How can a small protein satisfy a surface that mixes strand backbone, greasy side chains and charged groups? That is the problem posed by this site on the endonuclease NucS from Actinomycetota. All structures and changes in binding here are computed, not measured.

Target: MWVVTNKSGEQLRITVEEIEHDSSHELGVDPGLVKDGVEAHLQALLAEHVQLLGEGYTLIRREYMTAIGPVDLLCRDERGGCVAVEIKRRGEIDGVEQLTRYLELLNRDSVLAPVKGVFAAQQIKPQARTLATDRGIRCLTLDYDKMRGMDNDEYRLF

Starting minibinder: ERILKLKIEWIPNDTVYTLLNNPLPLTRKNAKLILSASYDGYYSFLYEIPVEFIGKDGKKFKGILELLFEYKDGKWEPLDFNFKDEIKEI

Modelled complex:
């Protein structure tokens, strides 16, 4: 039914079968993530699985150095354009301001420009979302959803 | 409760490897949702799934399949896959 090809050129072929059962369930409680190191873990996961940001995304570099420090991720979108990503646990105004400064510097490089921004966080404060949107920065919500429960069956594969 | 079963073939080159237990019944215990991301009607989900593959040559491989799905416009599609910490012959 599905065929997926990875970056190494390998294929998976997947056929989906669905069977309803009511007798073999577990409570389904997964341990929550420990609060320490969550931001670094989110950066690592996004770098390893960059298409979480969108279909066709590829990673250029983690911690891409600029004159004011490293931006968390530099990627290419599905059209080949550069995207700078700032990752936070809490998406506050300061994070959007930092990403704005990175974008200003990166857009001076004619090889990279135009560079777009993605502000990714577990919680994006309303003021930060407004600021990001006003500057054309896309907001991405990240969720370690194992402990929160996704109660909408439409968004569950199983 | 719904249980999903997957028949999976892994084709790293010209050789086809099939799950040792094919189809694999997926439960929340054996397929962990690691991270999801969302924006404006787009959703993506990263799963880790323990797998064992066998080929016609009798070679067996064991690892953790990282499988990335998107949900968009009412449809599920796999976008990418990898193996966590390399898949290993056993």
């Amino acid at each position: 039914m599905w065929v997926v090809t990875n970056k190494s050129g390998e294929q998976l072929r997947i056929t989906v079968e669905e069977i309803e059962h009511d007798s073999s369930h577990e409570l389904g409680v997964d341990p929550g993530l420990v609060k320490d190191g969550v931001e670094a873990h989110l950066q690592a996961l996004l770098a390893e699985h960059v298409q979480l940001l969108g279909e066709g995304y590829t990673l250029i570099r983690r911690e891409y150095m600029t004159a004011i420090g490293p931006v968390d991720l530099l990627c290419r979108d599905e059209r080949g354009g550069c995207v700078a990503v700032e990752i936070k646990r809490r998406g506050e105004i300061d994070g959007v301001e930092q990403l704005t400064r990175y974008l200003e510097l990166l857009n001076r490089d004619s090889v990279l420009a135009p560079v777009k921004g993605v502000f990714a966080a577990q919680q994006i404060k309303p003021q930060a979302r407004t600021l990001a949107t006003d500057r054309g920065i896309r907001c991405l919500t990240l969720d370690y959803d194992k402990m929160r429960g996704m109660d909408n069956d439409e968004y569950r594969l199983f | 409760e719904r249980i999903l079963k997957l028949k999976i073939e892994w084709i790293p080159n010209d050789t086809v490897y099939t799950l040792l237990n094919n189809p694999l019944p997926l439960t929340r215990k054996n397929a962990k949702l690691i991270l999801s991301a969302s924006y404006d009607g787009y959703y993506s989900f990263l799963y880790e799934i323990p797998v064992e593959f066998i080929g016609k040559d009798g070679k067996k491989f064991k690892g953790i399949l990282e499988l990335l799905f998107e949900y968009k416009d009412g449809k599920w599609e796999p976008l990418d896959f990898n193996f966590k910490d390399e898949i290993k012959e056993i």

Each variant is compared with its parent, the best design so far. Substitutions are always in the binder.

## Variant 1

Problem: Do E to F at position 1, L to F at 6, E to D at 9 and L to K at 67 improve or worsen predicted binding?

Solution: They worsen it greatly. In the parent, binder E1 and E9 pair backbones with target H21 and R13, while L6 and L67 pack against target I14. The variant has no reliable pose. A charge beside I14 may be costly, but no substitution can be singled out.

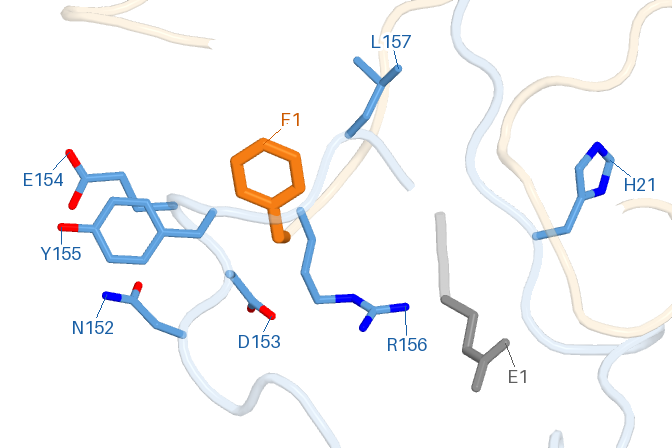
E to F at position 1, overlaid on the parent's pose near target H21 and D153, with the old side chain gray, the new orange and target residues blue. In every panel, a dashed line is a polar contact in that particular model; some don't hold up in repeat predictions, and the text doesn't count them.

## Variant 2

Problem: After Y to K at position 42, does predicted binding go down?

Solution: Yes, it does. The binder's tyrosine, on strand 5, rests on target G54, whereas lysine finds no lasting partner. Binder S44 also loses its hydrogen bond to target L52. A flexible, charged chain may cover this patch less well than a ring.

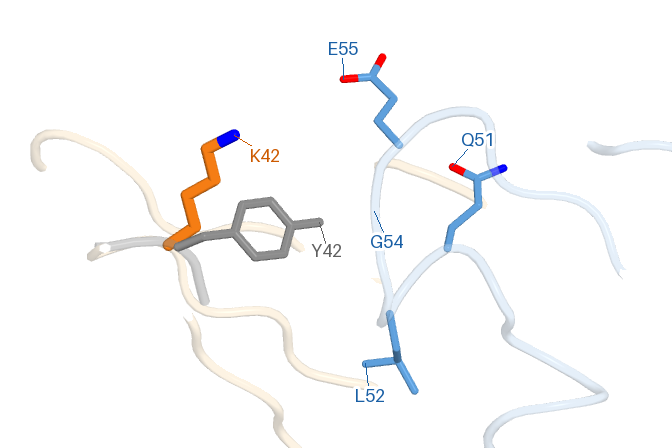
Y to K at position 42, with target Q51, L52, G54 and E55.

## Variant 3

Problem: Good or bad for predicted binding: R to E at position 28, Y to K at 42, Y to N at 43 and W to Y at 76?

Solution: Very bad. The pose shifts. Binder positions 28 and 43 lose target R156 and Y155, and position 76, which covered target Y155, R156 and L157, only grazes target W2. Shrinking aromatic side chains plausibly contributes, though K42 is already unfavorable alone.

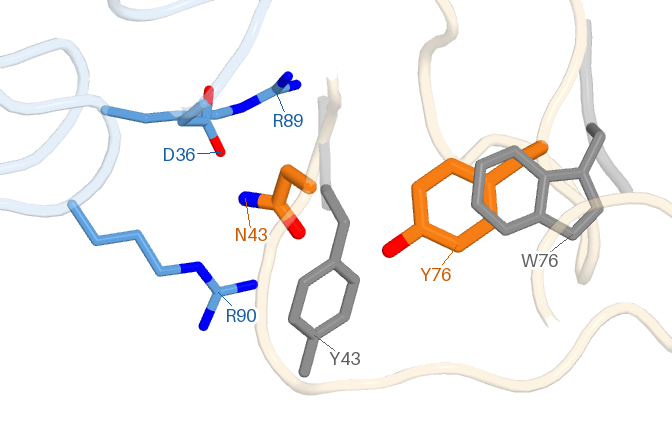
W to Y at position 76 and Y to N at 43, with the parent overlaid on the new pose near target D36, R89 and R90.

## Variant 4

Problem: Should Y to L at position 43 give weaker predicted binding than the parent?

Solution: Yes, weaker. Leucine still touches target Y155, but binder L35 and A37 lose target L52. Tyrosine's broad ring may fit better, although the local contacts do not explain the decline.

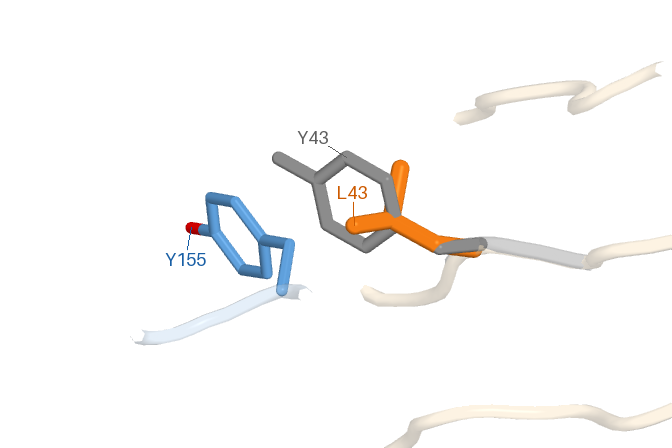
Y to L at position 43, with target Y155.

## Variant 5

Problem: Does R to L at position 2 improve or worsen predicted binding?

Solution: It worsens it greatly. Arginine, on the binder's first strand, lies against target E18 and hydrogen-bonds to the backbone of target R156. Leucine cannot donate that side-chain bond and meets target H21 instead. A long polar chain may help secure the target's tail.

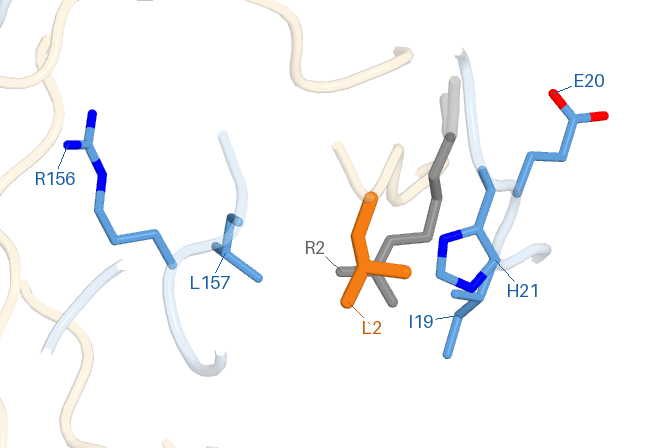
R to L at position 2, with the parent overlaid on the new pose near target H21 and R156.

## Variant 6

Problem: Does predicted binding fall after S to E at position 38?

Solution: Yes, it falls. Both residues, on binder strand 4, pair backbones with target T141, while neighboring binder A37 loses target L52. Glutamate's size or charge may suit this spot poorly, but the contacts leave the cause unclear.

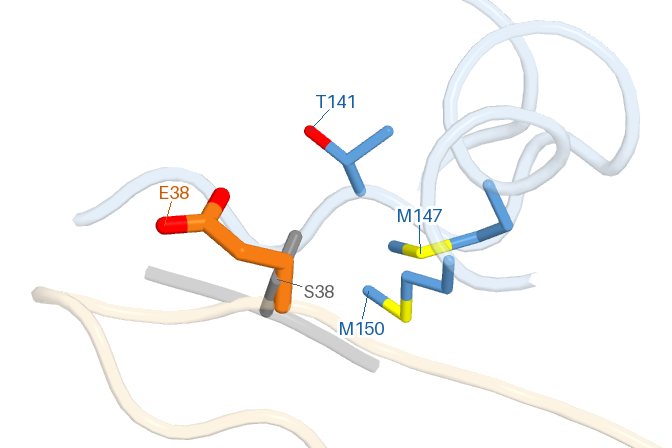
S to E at position 38, with target T141, M147 and M150.

## Variant 7

Problem: Is A to S at position 37 good or bad for predicted binding?

Solution: Bad. Alanine packs against target L52 and L140, and serine keeps only L140. A hydroxyl between leucines probably gives up water without finding a replacement partner.

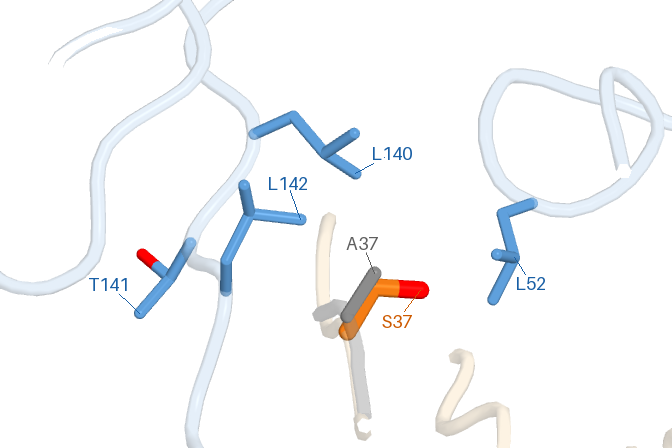
A to S at position 37, with target L52 and L140.

## Variant 8

Problem: Is the variant with F to V at position 45 expected to bind worse than its parent?

Solution: Yes, worse. Phenylalanine, on binder strand 5, reaches target M150, whereas valine merely brushes target Y155. The short side chain seems to give up a contact without supplying a useful alternative.

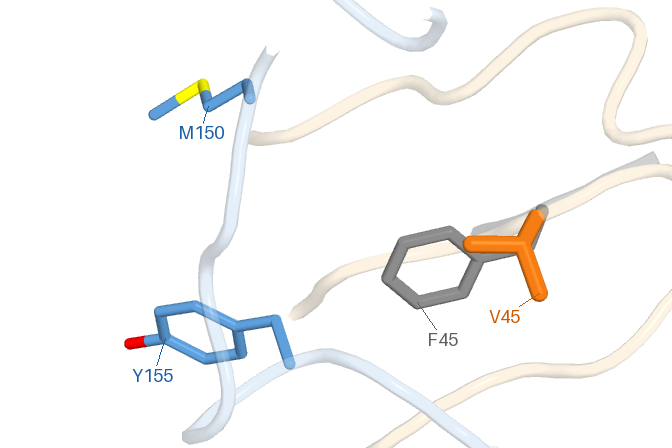
F to V at position 45, with target M150 and Y155.

## Variant 9

Problem: Do K to E at position 7, L to I at 33, Y to F at 42 and Y to W at 71 improve or worsen predicted binding?

Solution: They worsen it greatly. Binder position 7 keeps its backbone pairing, but its salt bridge to target E17 becomes a meeting of like charges. Binder I33 gains target R156, F42 leaves target G54, and W71 retains target Y155. The charge reversal is a likely culprit, though it is not tested alone.

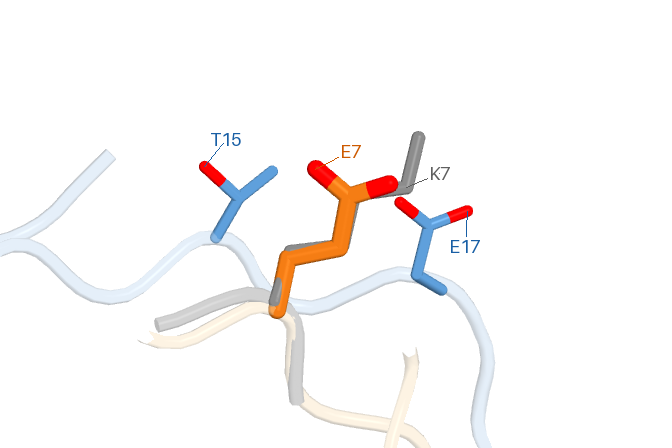
K to E at position 7, with target T15 and E17.

## Variant 10

Problem: With L to E at position 79, does predicted binding drop?

Solution: Yes, it drops. Leucine, on binder strand 7, packs against target Q51 and E55. Glutamate loses that packing and puts a negative charge near E55, probably adding repulsion.

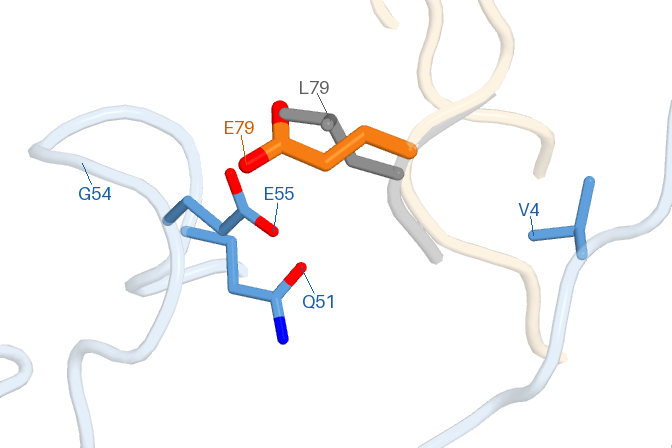
L to E at position 79, with target Q51 and E55.

## Variant 11

Problem: Good or bad for predicted binding: P to K at position 12?

Solution: Good. Proline, ending the binder's first strand, only packs against target E10. Lysine keeps that contact and adds a salt bridge, the likely source of the gain. Binder A37 and Y42 lose target L52 and G54 here too, so those losses alone cannot explain earlier declines. This variant becomes the parent.

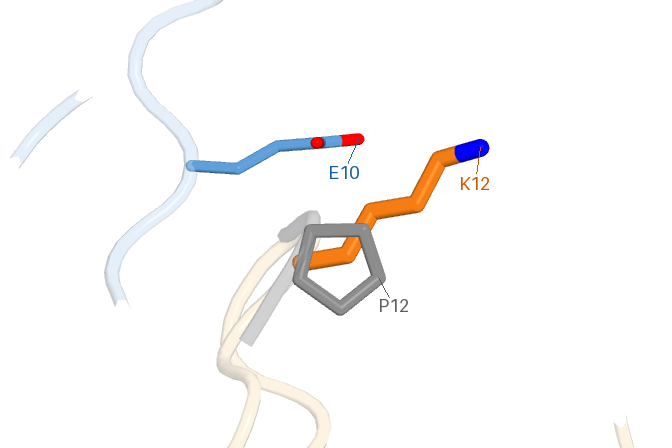
P to K at position 12, with target E10.

## Variant 12

Problem: Should E to Q at position 1, K to R at 12, L to F at 35 and L to I at 68 give weaker predicted binding than the parent?

Solution: Yes, much weaker. Binder Q1 loses backbone pairing with target D22, R12 lacks the salt bridge to target E10, and I68 trades target Q51 and L52 for H49. Binder F35 adds target L46 and L142 to its hydrophobic contacts, but its neighbor I34 loses target L45. Extra contacts need not mean a better fit, and the blame cannot be divided.

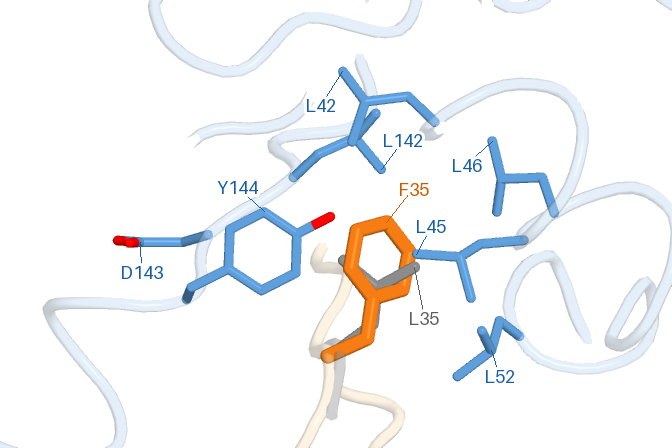
L to F at position 35, with target L42, L45, L46, L52, L142 and Y144.

## Variant 13

Problem: Do E to S at position 1, I to T at 3, F to E at 45 and E to K at 77 improve or worsen predicted binding?

Solution: They improve it. Binder S1 keeps its pairing with target D22 and adds hydrogen bonds to target H21 and D153. T3 swaps packing on target D22 for backbone pairing with E20. E45 leaves target M150, lies against R156 and hydrogen-bonds to the L157 backbone, so this position can do without a ring. Position 77, once barely engaged, forms a salt bridge with target E55. Better polar matching may explain the gain, but no single substitution earns the credit. All four are carried forward.

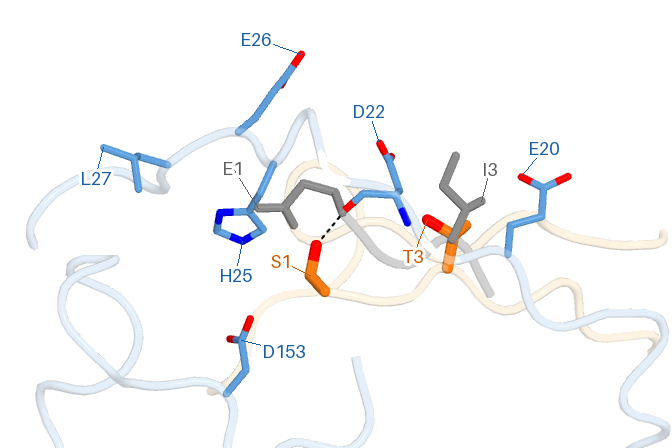
E to S at position 1 and I to T at 3, with target E20, D22 and D153.

## Variant 14

Problem: After E to K at position 66, does predicted binding go down?

Solution: No, it stays about level. On binder strand 6, a like-charge pairing with target E48 becomes a salt bridge, and packing on target H49 persists. The contacts do not explain the lack of gain, though water may screen these charges. The parent keeps E66.

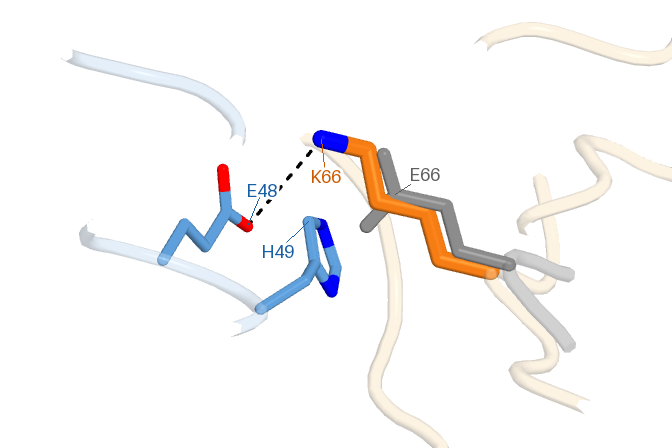
E to K at position 66, with target E48 and H49.

## Variant 15

Problem: Good or bad for predicted binding: R to N at position 2, L to F at 6, K to Y at 29 and L to E at 79?

Solution: Very bad. Binder N2 leaves target F158 for H21, and E79 again sits near target E55. Binder F6 adds target W2 and F158, and Y29 gains target H25 and L27, without compensating. Replacing R2 and introducing E79 each hurt an earlier parent, making them plausible causes.

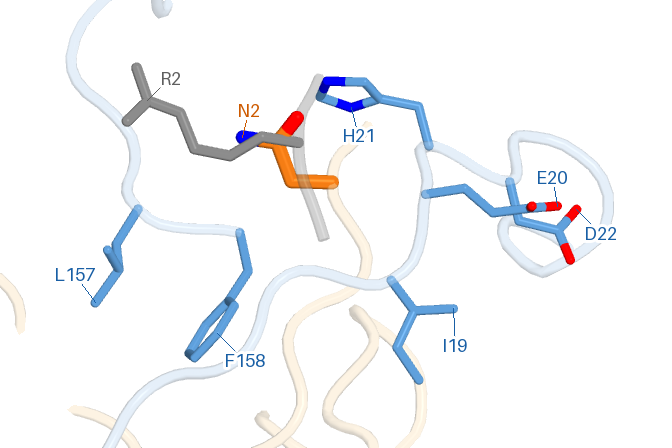
R to N at position 2, with target H21 and F158.

## What the target wants

The best design is variant 13, which carries S1, T3, K12, E45 and K77. It has a confidently modelled interface and is predicted to bind far better than the start.

Final sequence: SRTLKLKIEWIKNDTVYTLLNNPLPLTRKNAKLILSASYDGYYSELYEIPVEFIGKDGKKFKGILELLFEYKDGKWKPLDFNFKDEIKEI

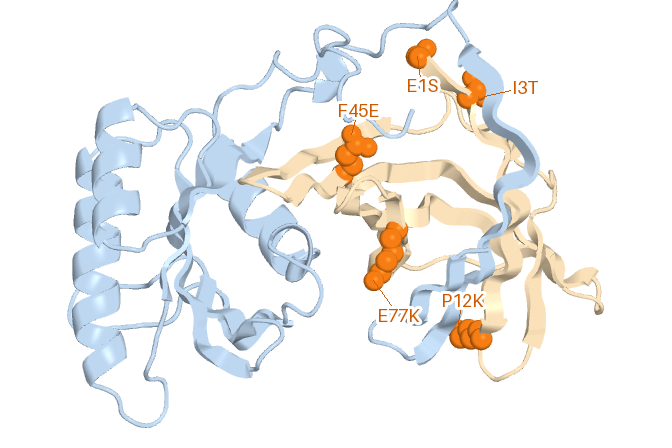
The final complex, with the target pale blue, the binder pale orange and side chains that differ from the start as orange spheres.

The predictions favor backbone pairing along two binder strands: the first with the target between Q11 and D22, and positions 36 and 38 with target D143 and T141. Nonpolar side chains fill in around them, with binder L6 and L67 on target I14, and L35 and A37 against the target's leucines. Binder R2, Y43 and W76 hold the target's tail, while Y42 and L79 cover the region from target Q51 to E55.

Lysine is favored at binder position 12, opposite target E10. Lysines at 7 and 77 also meet glutamates, though neither is tested alone, and one at 66 brings no clear gain. The predictions discourage glutamate at 38 or 79, serine at 37, lysine at 42, leucine at 2 or 43, and valine at 45, where the best design has a glutamate that reaches the target's tail.